# Fitting a nanobody to an HNH endonuclease

The surface this nanobody covers on an HNH endonuclease has three parts: a strand and loop near the N-terminus, a patch of valine and lysine side chains on neighboring strands, and a helix that runs into a proline-rich loop.

Target sequence: MSWLPLSGADGFFISDQGKFKSPTGRILSEFTINGSTRAVKVRKKTVQVHLAVLTTFVGPRPPGGVPWWSNGDPTDNRLVNLKWHVPNSDEAEVLVRVNRCRNGHVYSRENTKHWGTGHRICLDCEKGHPPVTQLPEVL

Starting nanobody: QLQLVESGGGLVQAGGSMRLSCAASGSDSNAYYGWHRQAPGKQRELVAAIGYRGTTYDDSVKGRFTISRDNTKNTVYLQMNSLKVEDTAVYYCARESIFSGDYEYWGQGTQVTVSS

Computed backbone of the complex, before any changes:
Amino acid sequence: MSWLPLSGADGFFISDQGKFKSPTGRILSEFTINGSTRAVKVRKKTVQVHLAVLTTFVGPRPPGGVPWWSNGDPTDNRLVNLKWHVPNSDEAEVLVRVNRCRNGHVYSRENTKHWGTGHRICLDCEKGHPPVTQLPEVL
Amino acid sequence: QLQLVESGGGLVQAGGSMRLSCAASGSDSNAYYGWHRQAPGKQRELVAAIGYRGTTYDDSVKGRFTISRDNTKNTVYLQMNSLKVEDTAVYYCARESIFSGDYEYWGQGTQVTVSS
Repeated sequence: MSWLPLSGADGFFISDQGKFKSPTGRILSEFTINGSTRAVKVRKKTVQVHLAVLTTFVGPRPPGGVPWWSNGDPTDNRLVNLKWHVPNSDEAEVLVRVNRCRNGHVYSRENTKHWGTGHRICLDCEKGHPPVTQLPEVL
Repeated sequence: QLQLVESGGGLVQAGGSMRLSCAASGSDSNAYYGWHRQAPGKQRELVAAIGYRGTTYDDSVKGRFTISRDNTKNTVYLQMNSLKVEDTAVYYCARESIFSGDYEYWGQGTQVTVSS
């Protein structure tokens, strides 16, 4: 288990296993936000575990990069399961096409309300707009 | 309160070099910084970033630009070589917060103009 300093929180450390250590050596308790995102409290602020692991051990988010869990489990925030993924142009077109809520509305900037980090609310659904029944063939 | 102050911008001939500086008023050797740019009519884009470990670059600047930091001066640099007219933009220094997962603190920006 490897420990590195946590950015913005002097005296705190983060491990490559996604564990957080206080200045007194106490291991911080994890909790879940937005259904699946693991988080800890650091000096009264919420820190998302996967983001802290990625930025500390891998490095800055690359342009267009998204977090990626190799085994598909967003609660498994060990370094070995995390990477930054930069979609290519074909993947970006698929992500736009599948960047839709359960009713087919697009999560555009104008149609998205953010709750915390990583949680999205579709404004069309919140307003009661009807489902989209046909997706675009090409983006 | 944290403040970010950019300097070093100006007019430069294509093919030339320029170094931007970003002085941070707070102390945090583990701070996570990015240089962004915004050309007229375009969206602001991340150009380069530096964290505790590692750097990243936009593909359009790889091999030409280098981000670095001097923690004893709380200063982040962007060395820009082989400048092109397309690099013309306002360049912003920003500091990311792991609390938000986003760039929270921004400088005022410095204009870089590359003439042909």

Each mutant is made from the best design so far and compared with it. All structures and binding effects here are computed, and would need experiments to confirm them.

## CDR1 and CDR2 along the helix and loops

The first mutant combines Y32->E and Y52->G. Binder Y32, in CDR1, rests against target T55 and P60, while Y52, in CDR2, covers target L4 and P5. The pair is predicted to bind worse, and no reliable pose emerges. Stripping two rings from largely nonpolar surfaces could be the cause, as could the added charge.

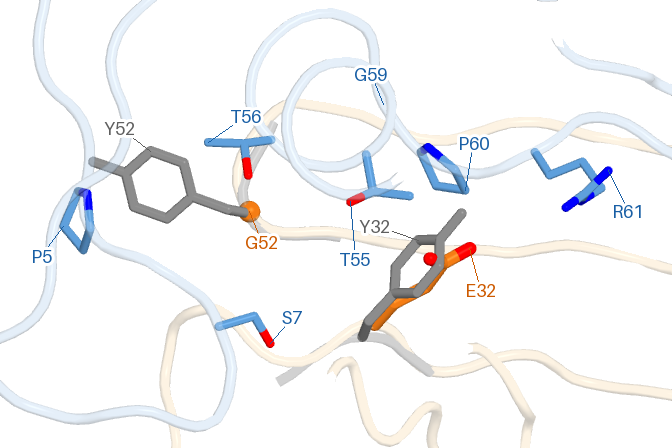
Y32->E and Y52->G overlaid on the earlier pose near target P5, T55 and P60, with old side chains gray, new ones orange and target residues blue. In every panel, a dashed line is a polar contact in that particular model; only those that persist from model to model count as bonds in the text.

R53->T shortens a CDR2 arginine that lies against target L4 and F57. Predicted binding is essentially unchanged, and arginine stays. The threonine hydrogen-bonds to the backbone of target T56, perhaps making up for the lost nonpolar contact.

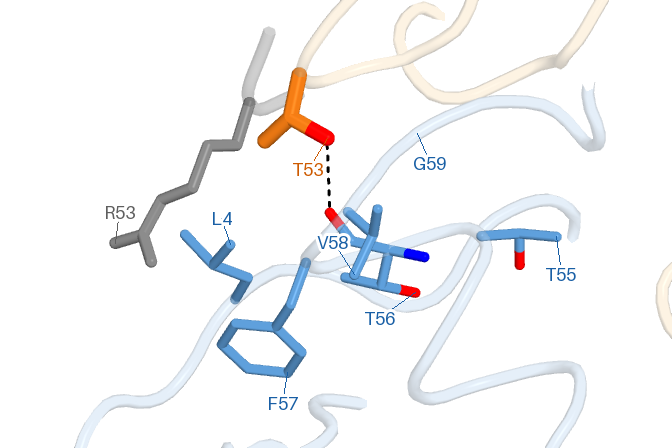
R53->T beside target L4, T56 and F57.

Next come D28->H and T56->V. Binder D28 hydrogen-bonds to the backbone of target G8 but sits near the similarly charged D10; binder T56 lies on target P60 and P62. The result is a predicted gain, and both replacements are carried forward. H28 only grazes D10, V56 keeps both prolines, and binder N30 gains a hydrogen bond to the backbone of target P5. Relief of charge repulsion and a greasier partner for the prolines are both plausible, but their effects cannot be separated.

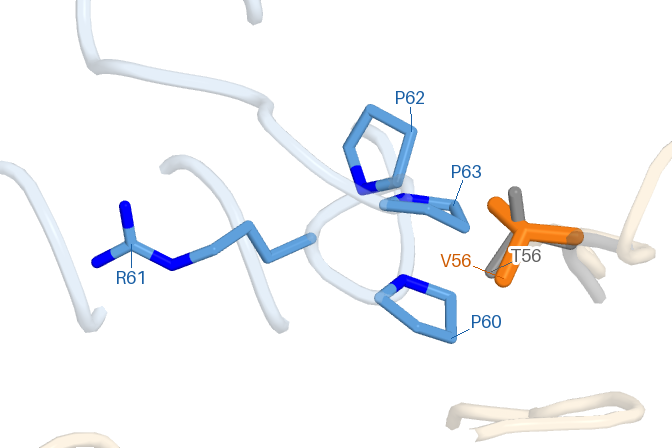
T56->V beside target P60 and P62.

I50->F and I98->W enlarge two binder isoleucines. I50, in CDR2, brushes target P60, and I98, in CDR3, nestles against target L6, S7 and V47. This mutant comes out far behind in the prediction, without a dependable pose. One or both rings may be too large for the available space.

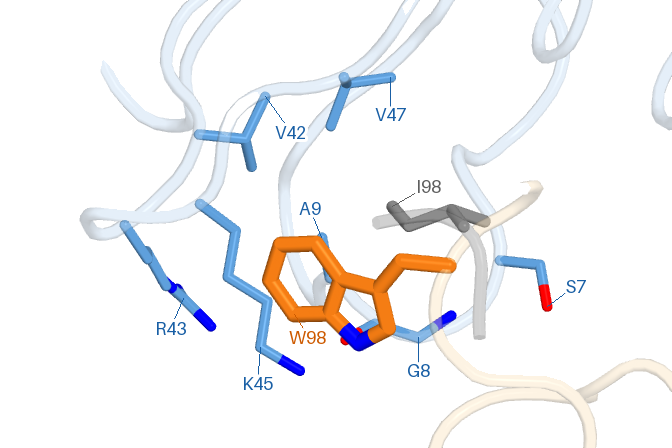
I98->W among target S7, G8 and V47.

Another mutant pairs I50->V with G51->D, at binder positions that each make only glancing contact with target P60. The predicted loss is large, and the binder's placement is uncertain. Aspartate may put charge and bulk where glycine fits easily, though position 50 could also be responsible.

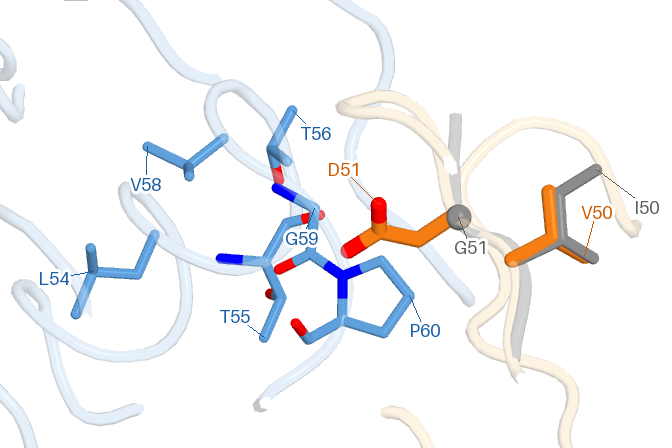
I50->V and G51->D overlaid on the earlier pose near target T55, G59 and P60.

## The edge of CDR3

G101->D adds a side chain at a binder position with no consistent target contact. The prediction comes out about level, so glycine remains. The pose shifts, D101 hydrogen-bonds to the backbone of target T46, and CDR1 trades some contacts for others. A new hydrogen bond need not be a net benefit.

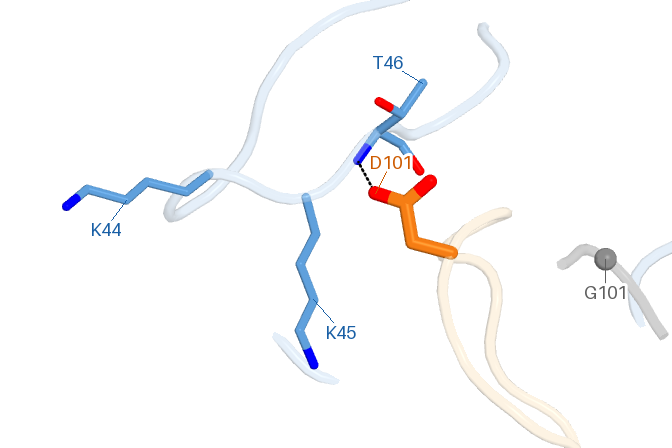
G101->D near target K45 and T46, with the old binder overlaid on the new pose.

## CDR1 and CDR2 from the N-terminal loop to the prolines

H28->D restores the binder's original aspartate, while R53->G removes a side chain. H28 lightly touches target D10, and R53 leans on target F57. Together they are predicted to impair binding. In a shifted pose, D28 hydrogen-bonds to target S7 and the G8 backbone, but G53 has no steady partner and binder V56 leaves target P60. The lost packing may outweigh the new polar contacts.

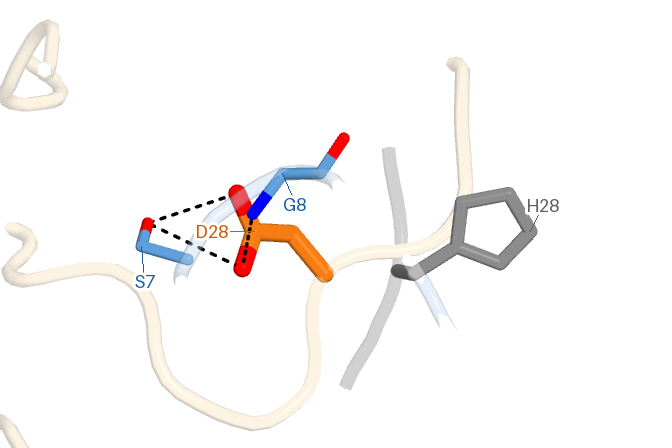
H28->D near target S7 and G8, with the old binder overlaid on the new pose.

The same binder positions, beside target D10 and F57 respectively, now receive H28->Y and R53->L. This mutant is predicted to bind far worse. Leucine might seem a natural partner for phenylalanine, but with no trustworthy pose, contacts cannot explain the result or assign the blame.

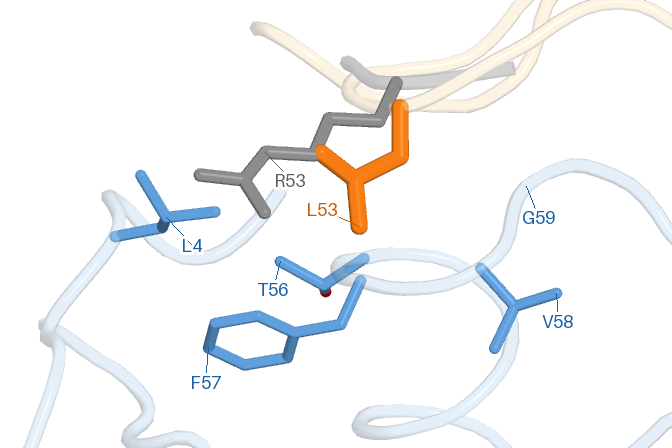
R53->L overlaid on the earlier pose near target L4 and F57.

Y32->T puts a short, branched side chain in place of the binder ring lying on target T55 and P60. It brings a large predicted gain and becomes the best design so far. T32 keeps the P60 contact, while binder Y52 regains target P5 and binder N30 lets go of it. The smaller residue may let the loops settle more comfortably, although the contacts alone do not explain so large an effect.

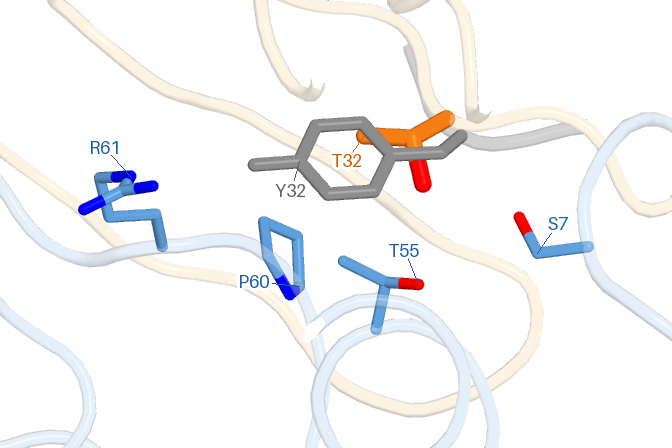
Y32->T near target S7, T55 and P60.

A49->L enlarges a CDR2 alanine that also sits against target P60. Predicted binding is much worse. Leucine still touches the proline, so no lost contact accounts for this; the site may have room for little more than a methyl group.

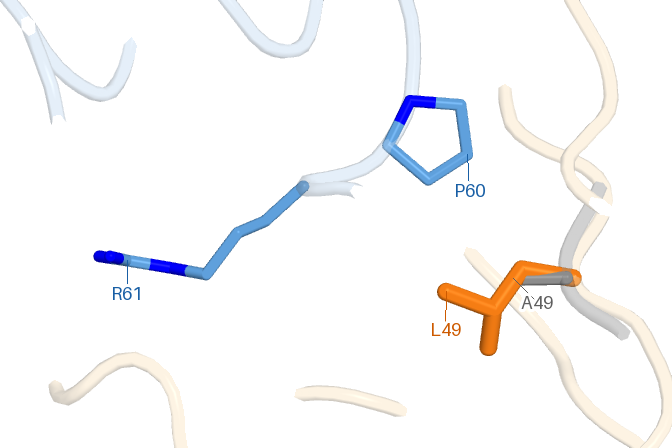
A49->L beside target P60 and R61.

A31->Y and Y52->I add one ring and remove another. Binder A31 skims target S7 and G8, while Y52 covers target L4 and P5. The mutant comes out ahead in the prediction, and both replacements are kept. Y31 lies against target G8 and D10 and hydrogen-bonds to D10, while I52 meets S7. Fuller coverage of this loop probably helps, though neither replacement is tested alone.

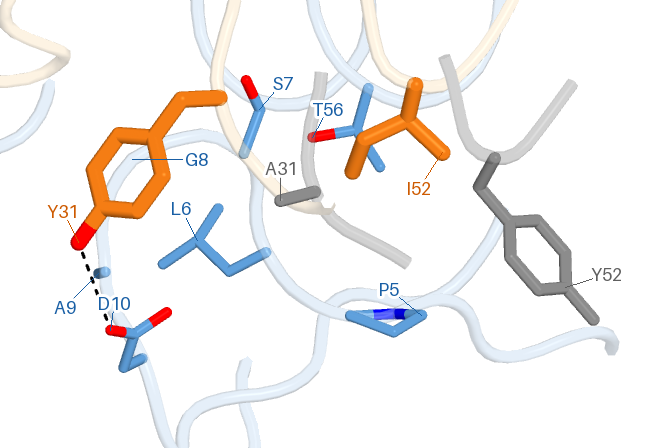
A31->Y and Y52->I along target P5, S7, G8 and D10.

## CDR3 against the strands and helix

F99->K replaces a binder ring that rests on target V42, K45 and V47. A large predicted loss follows, with no well-defined pose. The valines and the hydrocarbon stem of K45 offer a greasy surface, so lysine likely sacrifices packing while bringing like charges together.

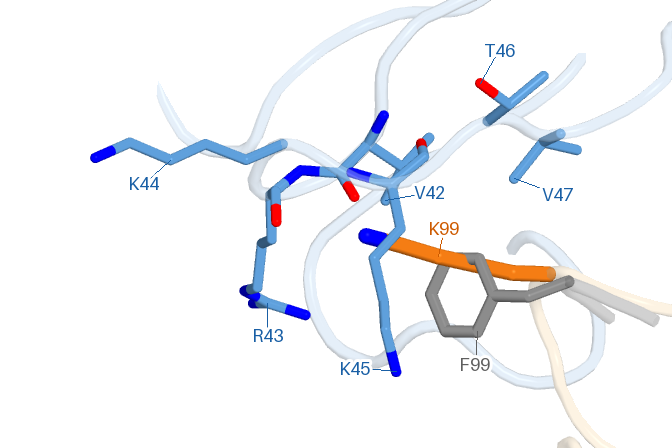
F99->K overlaid on the earlier pose near target V42, K45 and V47.

G101->D returns in the updated binder, where the glycine now brushes target L51. It makes no appreciable difference to predicted binding and is not kept. D101 lies against L51, while binder I98 gains target L6 and loses A52, apparently an even trade.

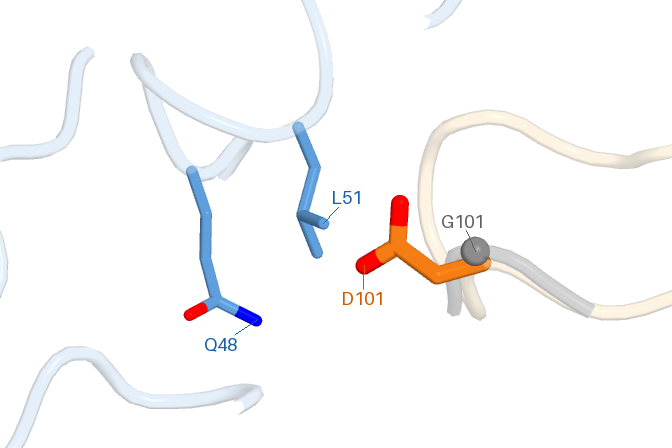
G101->D near target Q48 and L51.

F99->M puts a flexible, nonpolar chain in place of the ring on target V42, K45 and V47. It is predicted to impair binding. Methionine retains K45 but misses both valines, suggesting that this patch needs the breadth of a ring as well as its hydrophobicity.

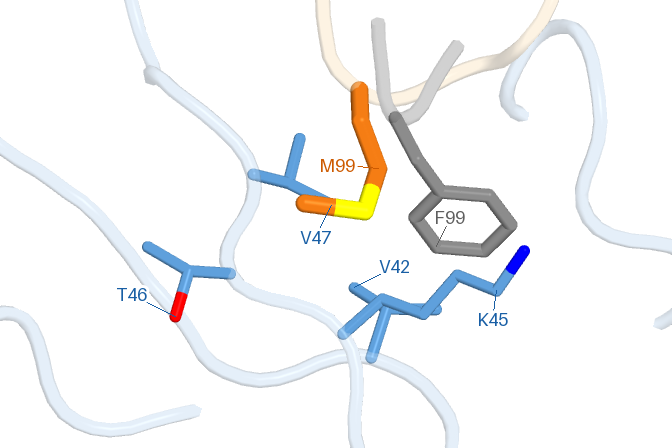
F99->M beside target V42, K45 and V47.

## CDR2 beside the helix and proline-rich loop

G51->L and R53->L introduce leucines where the binder's glycine grazes target P60 and its arginine lies on L4 and F57. The pair falls far behind in the prediction, and no convincing pose is found. Crowding at position 51 is plausible, but R53->L also appears in an earlier large predicted loss, so either could be responsible.

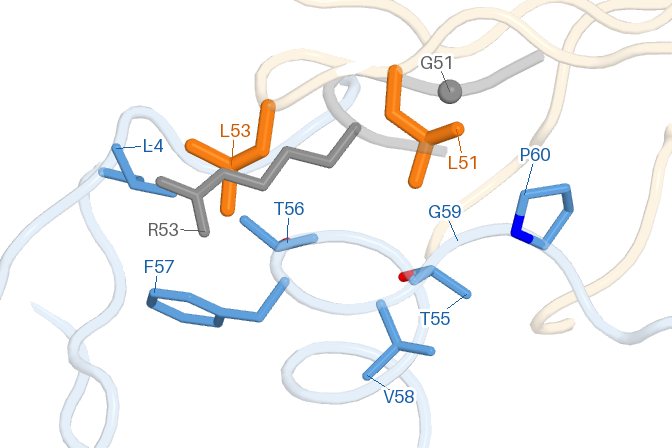
G51->L and R53->L overlaid on the earlier pose near target L4, F57 and P60.

D58->T removes a binder charge just within reach of target P63. Predicted binding holds steady, and aspartate stays. Threonine makes the same faint contact, suggesting that this position contributes little.

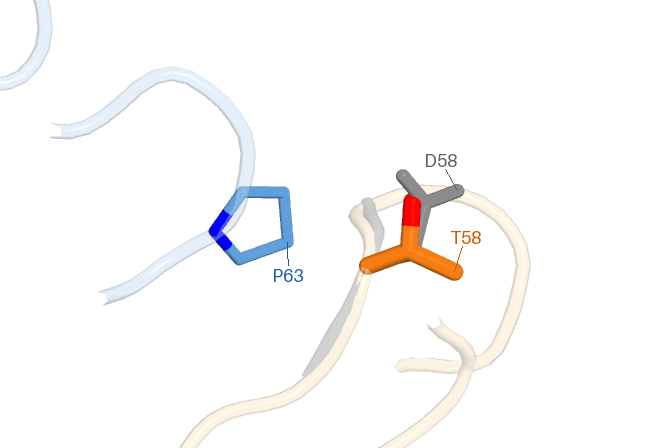
D58->T beside target P63.

## The whole interface

The best design overall carries D28->H, A31->Y, Y32->T, Y52->I and T56->V. It has a confidently modelled interface and is predicted to bind far better than the starting nanobody.

Final sequence: QLQLVESGGGLVQAGGSMRLSCAASGSHSNYTYGWHRQAPGKQRELVAAIGIRGTVYDDSVKGRFTISRDNTKNTVYLQMNSLKVEDTAVYYCARESIFSGDYEYWGQGTQVTVSS

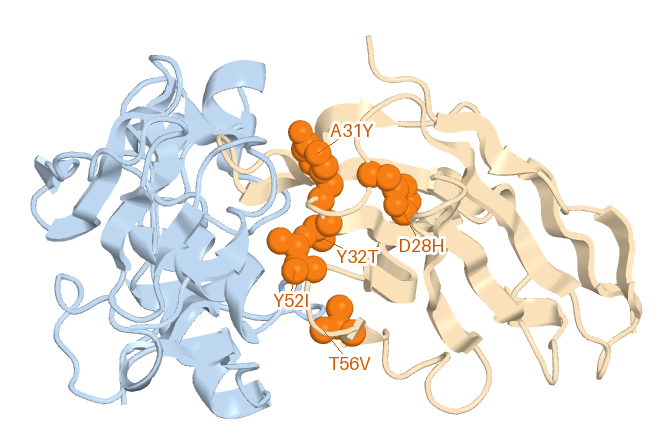
The final complex, with the target pale blue, the binder pale orange and side chains that differ from the start as orange spheres.

At the target's proline-rich loop, the predictions favor compact side chains: binder T32, A49 and V56 around P60, with framework L46 against P63. The evidence is clearest for threonine over tyrosine at 32 and alanine over leucine at 49. On the strands, they favor a broad, nonpolar ring at binder 99, spanning target V42, K45 and V47, with I98 alongside.

Near the target's N-terminus, the favored design mixes packing with hydrogen bonds. Binder Y31 bonds to target D10, T32 to S7, and the N30 backbone to that of G8, while I52 rests on S7. Binder R53 covers target L4 and F57, though threonine there does about as well.

The predictions argue against extra bulk at binder 49 and against giving up the ring at 99, especially for a positive charge. Replacing I50 or G51, or introducing L53 or W98, also looks risky, though that evidence comes only from paired replacements.